Researcher: The target is a type II secretion system G family protein from Burkholderiales.

Target sequence: MALLLSISVPKYFHSLDYSKEVILKENLRVVRKTIDQYYSDAGHYPDDLDELVAKKYLRALPVDPITDSTATWILIAPEDIKSGKLFDLHSGAQGATRDGIAFSQL

Starting minibinder: MSPEELKEIIRELEDDFEENMDDPEIVSLLKYNVEWLINNVDYDEESKKSLKDIAEALSIRLDDVLQ

Folding the sequences together gives this model.
Amino acid sequence: MALLLSISVPKYFHSLDYSKEVILKENLRVVRKTIDQYYSDAGHYPDDLDELVAKKYLRALPVDPITDSTATWILIAPEDIKSGKLFDLHSGAQGATRDGIAFSQL
Amino acid sequence: MSPEELKEIIRELEDDFEENMDDPEIVSLLKYNVEWLINNVDYDEESKKSLKDIAEALSIRLDDVLQ
């Protein structure tokens, strides 16, 4: 019974949405780690995501799997504006994870 | 990312592939994201191989759905 119920769960609501959610979380983690590495090397934060690609810290812009776009990331500046423009980022997507956490709050 | 979280991503992507994805926009989106991760993260060799196999399968699937 339990195995059959696992197989019969509608995949399009659980697996695809969950895959996008997990990919979004990993994209955010990778970009944040990359921002930290840039800061460690340069002594200041980058100006935007394009600079990370231009300086070869990333091989390509991340696509937000929720919006299917590279243009919907919300970029957060550091508190000290002299130190750069890109300290953190969030998804610009509407909606929430299956646990009820807004995508923009990840 | 912990190895456990990465194995979960791999399982979910494998499940989506096995479920016969026919939407070229979705296949293209997943392909780009899997390739982006491969190209920007130094995963262990087992995880990297699994992601590369998934990316290749998604590329073949994309060609099929665009026919």
């Amino acid at each position: 019974m339990a195995l059959l119920l696992s197989i019969s769960v509608p995949k399009y609501f659980h697996s695809l949405d969950y895959s996008k959610e997990v990919i979004l979380k990993e994209n955010l983690r990778v970009v944040r780690k990359t921002i930290d590495q840039y800061y460690s090397d340069a002594g200041h934060y980058p100006d935007d995501l394009d600079e990370l690609v231009a300086k070869k810290y990333l091989r390509a812009l991340p696509v937000d799997p929720i919006t299917d776009s590279t243009a919907t990331w919300i970029l957060i500046a550091p508190e000290d504006i002299k130190s750069g423009k890109l300290f953190d980022l969030h998804s610009g997507a509407q909606g929430a994870t299956r646990d009820g956490i807004a995508f923009s709050q990840l | 990312m912990s190895p456990e979280e990465l194995k979960e991503i791999i399982r979910e992507l494998e499940d989506d592939f096995e479920e016969n994805m026919d939407d070229p926009e979705i296949v293209s989106l997943l392909k780009y994201n899997v390739e982006w991760l491969i190209n920007n993260v130094d995963y262990d060799e087992e995880s990297k191989k699994s992601l590369k196999d998934i990316a290749e399968a998604l590329s073949i699937r994309l060609d099929d759905v665009l026919q």

Modeller: All structures and binding effects here are computed predictions, not laboratory measurements.

Researcher: Does E19R+Y32V in the binder raise, lower or preserve predicted binding?

Modeller: Lowers it. Glu19 forms a salt bridge with target Lys11, whereas arginine puts like charges together. Val32 keeps Tyr32's packing on target Val63 but loses its hydrogen bond to the target's Leu61 backbone. Either could matter. The start remains our reference, the best design so far.

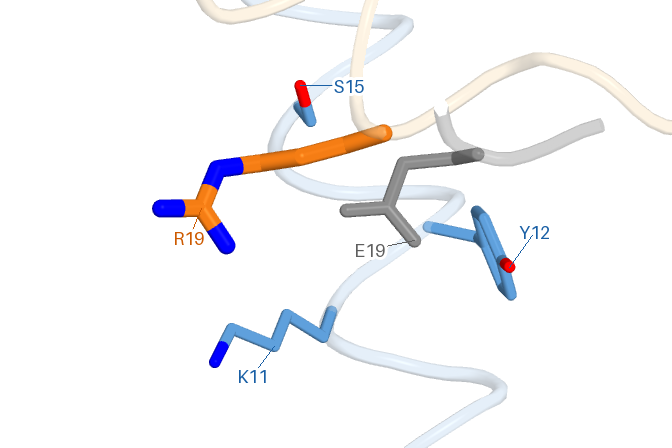
E19R near target Lys11, with the old side chain gray, the new orange and target residues blue. In every panel, a dashed line is a polar contact in that particular model; a bond that most other predictions lack is treated as absent in the text.

Researcher: Is complex formation favoured or disfavoured by M1P+L37I+R61L?

Modeller: Strongly disfavoured, in the prediction. Binder Met1 and Leu37 lie against target Glu26 in the reference, while Arg61 has no steady partner. The variant cannot be placed reliably, so its contacts offer no explanation.

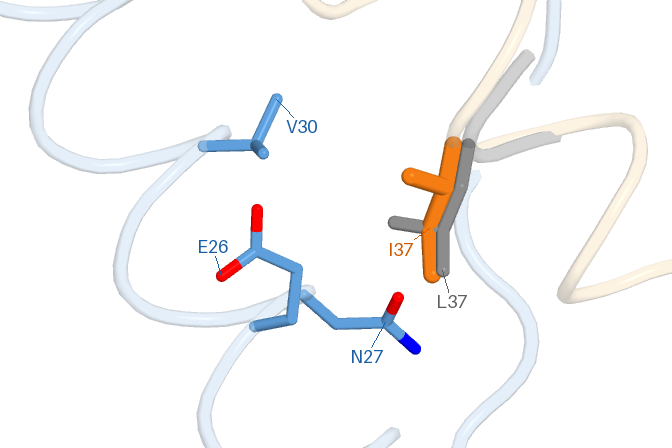
L37I beside target Glu26, Asn27 and Val30.

Researcher: Is predicted binding impaired by L29Q+W36F+Y43D?

Modeller: Yes, severely, with no dependable pose. Binder Leu29 normally touches target Pro65 and Asp68, and Tyr43 hydrogen-bonds to target Glu26. Trp36, on the binder's second helix, fills a largely nonpolar patch including Val30, Val31 and Leu58, and hydrogen-bonds to the target's Ala60 backbone. Phenylalanine is smaller and lacks that donor, making it a plausible but unproven culprit.

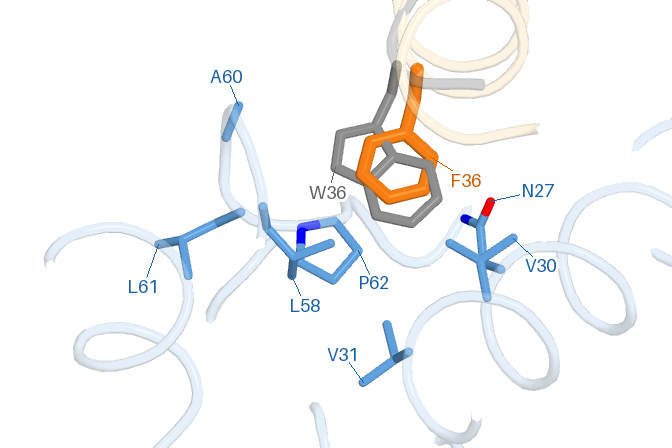
W36F overlaid on the reference pose, by target Val30, Leu58 and Ala60.

Researcher: Would I regret ordering E14L+R61L?

Modeller: Probably; predicted binding is far worse, and the placement is uncertain. Neither binder Glu14 nor Arg61 steadily touches the target beforehand, so lost contacts don't explain it.

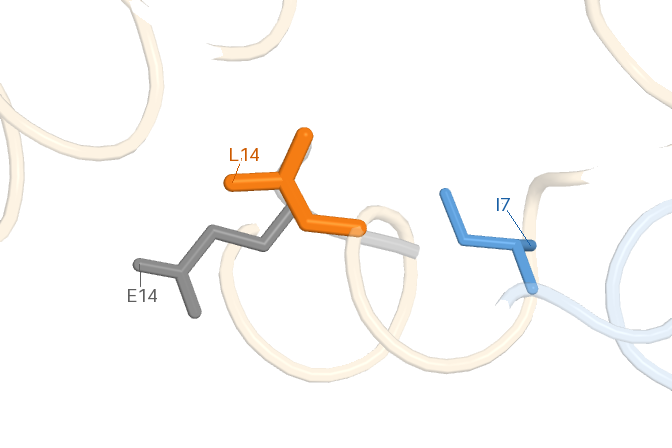
E14L with target Ile7.

Researcher: Which way does L29Q+R61L move predicted binding?

Modeller: Sharply down, without a trustworthy pose. A polar amide replaces the binder leucine against target Pro65 and Asp68, and the third helix loses a charge, but I can't separate their effects.

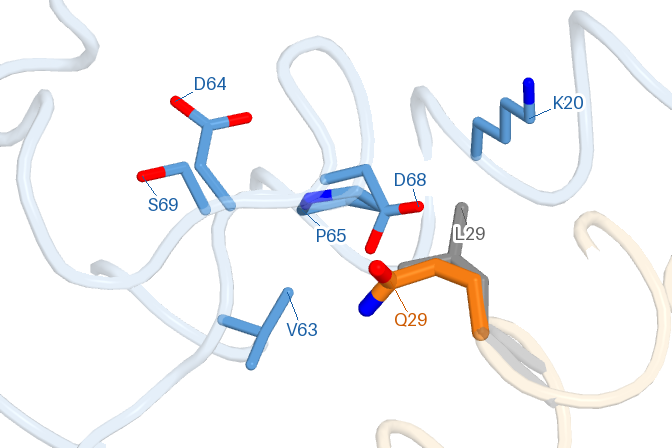
L29Q overlaid on the reference pose, near target Pro65 and Asp68.

Researcher: Does the model favour or disfavour the complex with E8Q+L29Q?

Modeller: Disfavours it. Binder Gln8 merely rests on target Tyr18, where Glu8 made a hydrogen bond, and Gln29 keeps target Asp68 but leaves Pro65. Binder Trp36 gains a hydrogen bond to the target's Leu61 backbone, while Asn33 loses one to target Asn27. The losses seem to outweigh the gain.

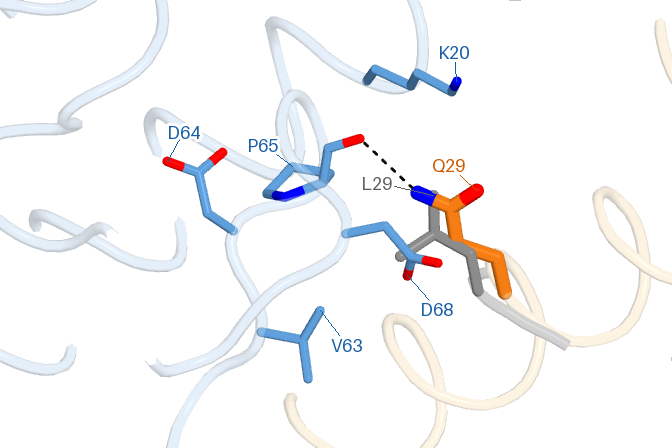
L29Q beside target Pro65 and Asp68.

Researcher: Is binding expected to suffer with L13V+L29V?

Modeller: Yes. Binder Leu13 only grazes target Ser19 and Ile23, and valine falls short of them. Val29 retains target Pro65 and Asp68. The contacts change little, though valine's poorer fit to helices might contribute.

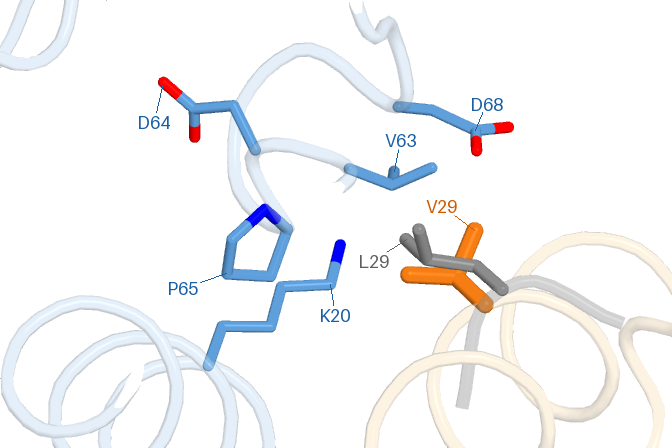
L29V beside target Pro65 and Asp68.

Researcher: Would N20A+I26L be an order I'd regret?

Modeller: Probably; modelled binding weakens. Binder Ala20 gains a contact with target Tyr12, and Leu26 meets target Leu16 as isoleucine did. At target Tyr18, a hydrogen bond from binder Glu5 appears and packing by Glu12 disappears. These exchanges don't clearly explain the decline.

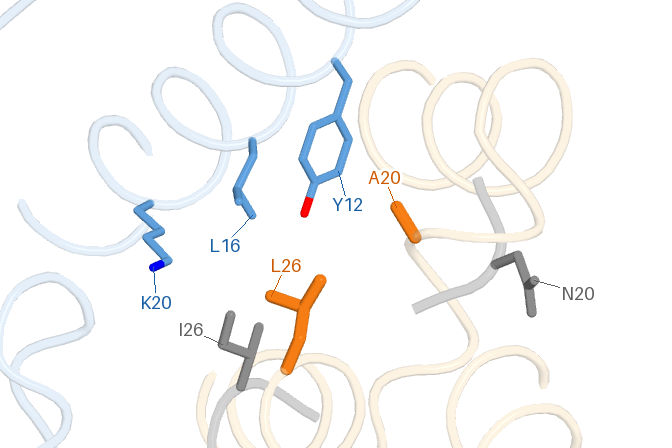
N20A and I26L near target Tyr12 and Leu16.

Researcher: Does E19Y+E25M raise, lower or preserve computed binding?

Modeller: Lowers it. Binder Tyr19 gives up the salt bridge to target Lys11, and Met25 loses Glu25's faint touch on target Asp68. Both replacements of Glu19 sacrifice that bridge, suggesting it helps this pose, though neither comes alone.

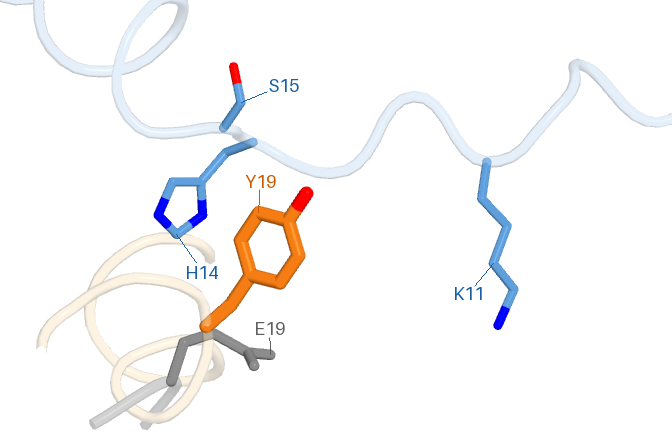
E19Y near target Lys11.

Researcher: Is complex formation favoured with M1Y+E8V+L29K?

Modeller: It's heavily disfavoured in the model, which settles on no pose. The swaps alter binder contacts with target Glu26, Tyr18 and Pro65, respectively. Valine cannot reproduce Glu8's hydrogen bond, but the cause stays unresolved.

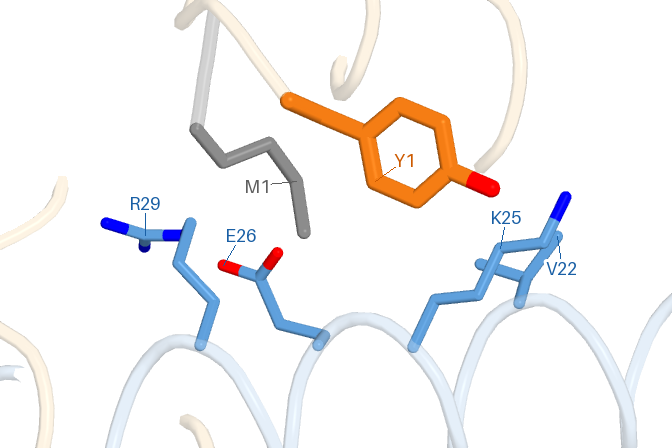
M1Y near target Glu26 and Arg29.

Researcher: Does W36Y+N40Q+K52E impair predicted binding?

Modeller: Yes, greatly, leaving no credible placement. Binder Lys52 has no steady contact, but Trp36 and Asn40 both touch target Leu58 and hydrogen-bond to the backbone just beyond it. A smaller ring and a longer amide could spoil that fit.

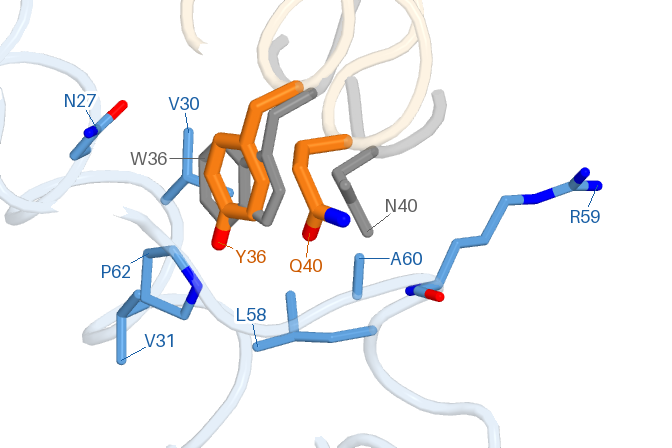
W36Y and N40Q overlaid on the reference pose, by target Leu58, Arg59 and Ala60.

Researcher: Would I be sorry to order E5D+Y32W?

Modeller: Probably; expected binding falls steeply, and the pose is unreliable. Binder Glu5 just brushes target Arg29. Tyr32 sits on target Val63 and bonds to the target's Leu61 backbone, an arrangement that bulkier tryptophan might upset.

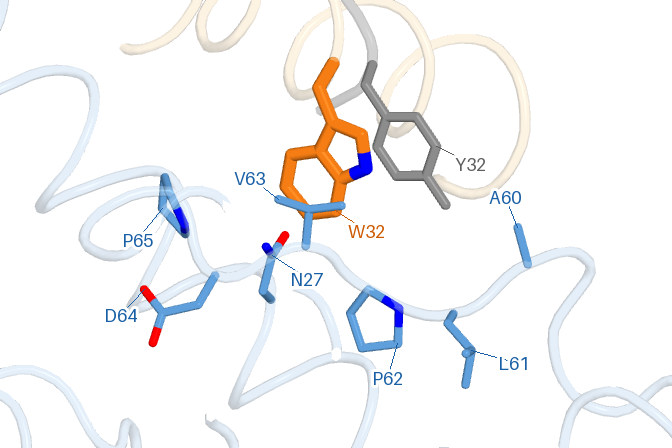
Y32W overlaid on the reference pose, by target Leu61 and Val63.

Researcher: What does D42L+R61L do to predicted binding?

Modeller: Raises it greatly, making this the new reference. Neither position had a steady contact. Now the pose shifts: binder Leu61 lies against target Tyr12, Ser15 and Leu16, and Leu42 against target Lys33. Binder Asp44 and Glu46 gain salt bridges to target Lys33 and Arg29, while Ile9, Glu12 and Val41 lose their packing.

Leucine suits the greasy surfaces of tyrosine, leucine and lysine's stem. Yet R61L fared badly with other partners, so the gain may depend on the pair.

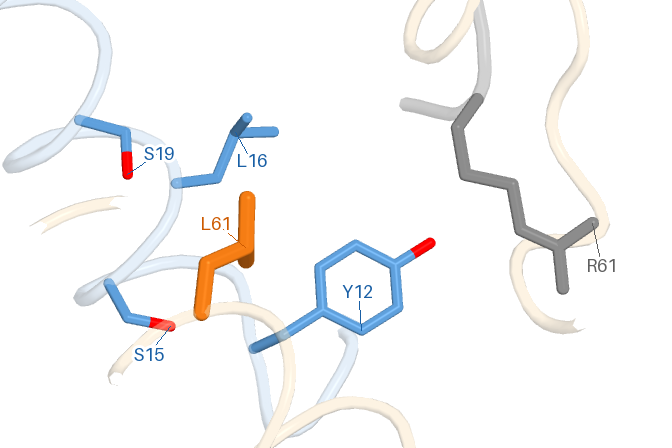
R61L by target Tyr12, Ser15 and Leu16, with the old binder overlaid on the new pose.

Researcher: From there, is the complex favoured or disfavoured by E8K+L37I+K49E?

Modeller: Strongly disfavoured, by prediction. Binder positions 8 and 49 make no steady contact either way. Leu37 nestles against target Glu26 and Asn27, whereas Ile37 only skims Ile23 and Asn27. Binder Leu42 also leaves target Lys33. Isoleucine's earlier branching may fit poorly, though the charge reversals could matter too.

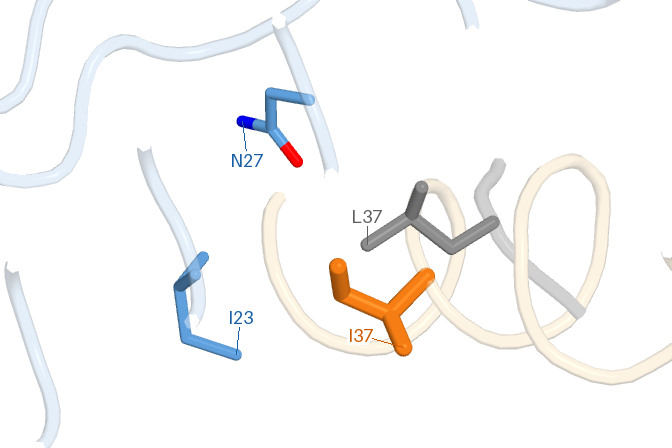
L37I by target Ile23 and Asn27, with the old binder overlaid on the new pose.

Researcher: Is modelled binding impaired by I26L+L29N+L61I?

Modeller: Yes, badly. Binder Leu26 and Ile61 keep their predecessors' partners, and Asn29 trades packing on target Pro65 for a hydrogen bond to Asp68. Elsewhere, binder Asn33, Glu46 and Ser50 lose polar links to target Asn27, Lys33 and Arg29, respectively. Some new contacts form, but apparently don't compensate.

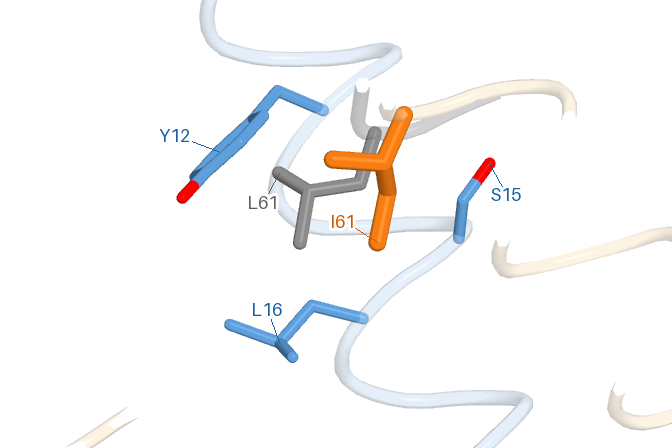
L61I by target Tyr12, Ser15 and Leu16, with the old binder overlaid on the new pose.

Researcher: Would I regret ordering L29Q+K49E?

Modeller: Probably; predicted binding is much poorer, with no convincing pose. Binder Leu29, against target Pro65 and Asp68, turns polar. Lys49 has no steady target contact, but both designs reversing its charge fare badly, hinting at an indirect role.

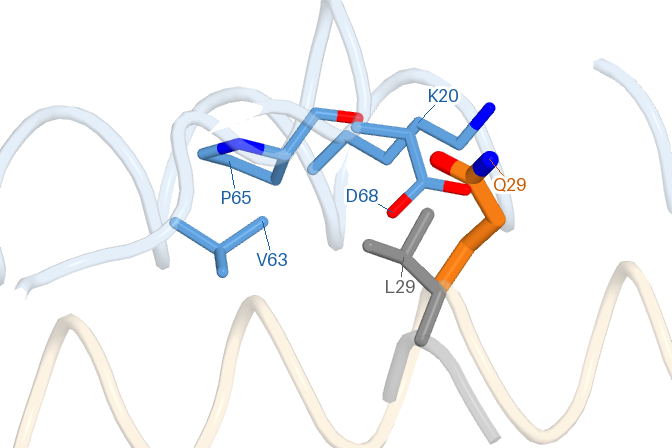
L29Q overlaid on the reference pose, near target Pro65 and Asp68.

Researcher: Does D22N+Q67L raise, lower or preserve expected binding?

Modeller: Lowers it sharply. Binder position 22 has no steady partner either way, and Leu67 loses Gln67's marginal touch on target Lys11. Further off, binder Ser50 loses its hydrogen bond to target Arg29, and Ala57 leaves target Val22. The third helix may sit less well, for reasons the local contacts don't reveal.

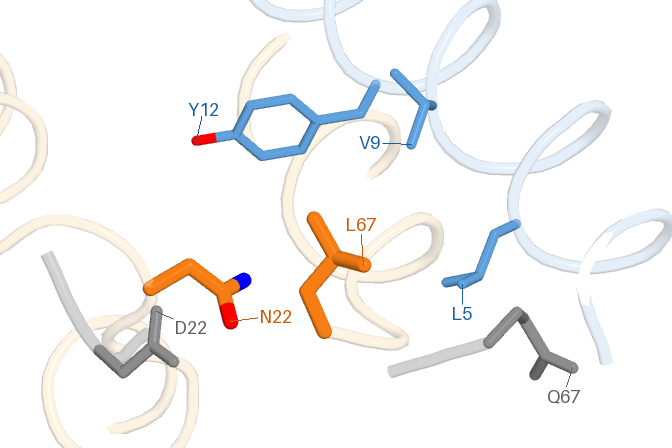
D22N and Q67L with target Val9 and Tyr12, the old binder overlaid on the new pose.

Researcher: Is complex formation favoured or disfavoured by F17L+L29Q+D63E?

Modeller: Favoured, in the prediction, so this becomes the reference. Binder positions 17 and 63 make no steady target contact before or after. Gln29 hydrogen-bonds to target Asp68, as an amide can and leucine cannot, while binder Asn33 takes over Pro65. Binder Asp22 gains a hydrogen bond to target Tyr12 and Val34 meets target Ile23, though Tyr32 and Asn33 lose their hydrogen bonds. Earlier designs containing L29Q declined, so it can't take sole credit.

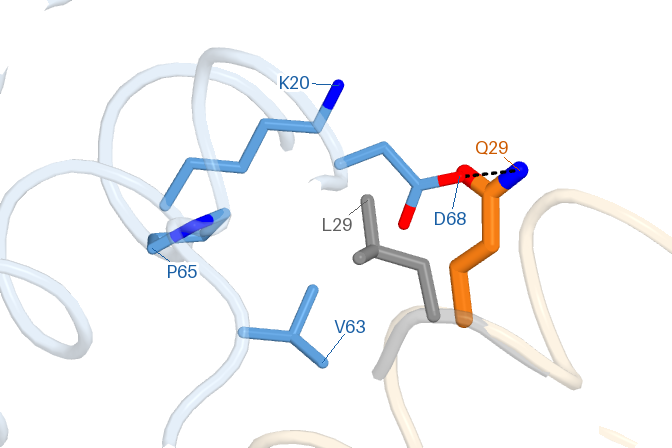
L29Q beside target Pro65 and Asp68.

Researcher: Is predicted binding impaired by N33W+V65Y?

Modeller: Yes, drastically, and no pose is dependable. In the reference, binder Asn33 fits against target Ile23 and Pro65, and Val65 against target Tyr12. Large aromatic rings may crowd either site.

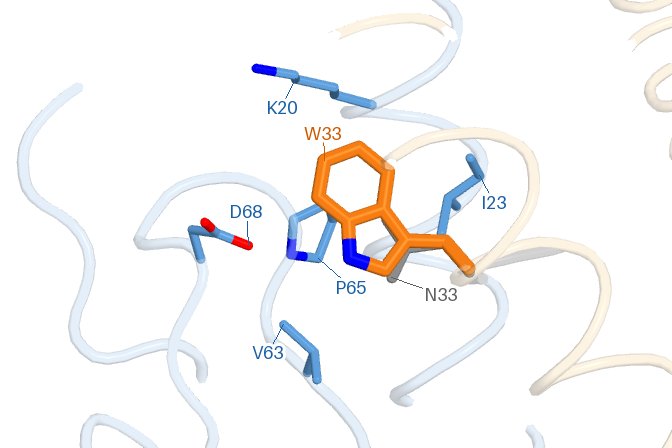
N33W near target Ile23 and Pro65.

Researcher: Which design comes out best, and what does this target want?

Modeller: The one carrying F17L+L29Q+D42L+R61L+D63E, with a confident modelled interface and far better predicted binding than the start.

Final sequence: MSPEELKEIIRELEDDLEENMDDPEIVSQLKYNVEWLINNVLYDEESKKSLKDIAEALSILLEDVLQ

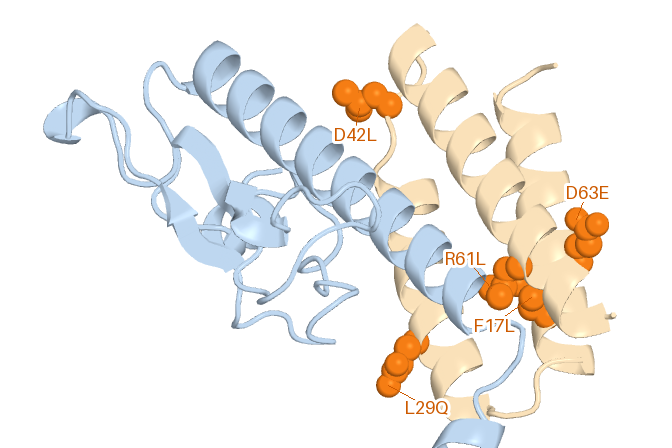
The final complex, target pale blue and binder pale orange, with side chains changed from the start as orange spheres.

Modeller: The predictions favour a second helix with Trp36 in the target's Val30, Val31 and Leu58 patch, Asn40 bonding to the target backbone, and Leu37 against target Ile23, Glu26 and Asn27. Binder Tyr32 covers target Val63, compact Asn33 meets Pro65, and Gln29 suits Asp68 in this setting.

They also favour nonpolar binder residues Ile26, Ala57, Leu61 and Val65 along the target's stretch from Tyr12 to Val22. Opposite target Arg29 and Lys33, they favour the binder's acidic Asp44 and Glu46, hydrogen-bonding Ser50 and nonpolar Leu42.

They caution against smaller rings at binder position 36, isoleucine at 37, glutamate at 49, and extra bulk at 32, 33 or 65. Each warning comes from combined swaps, and the same swap can appear in both better and worse designs, so judge it with its partners and pose.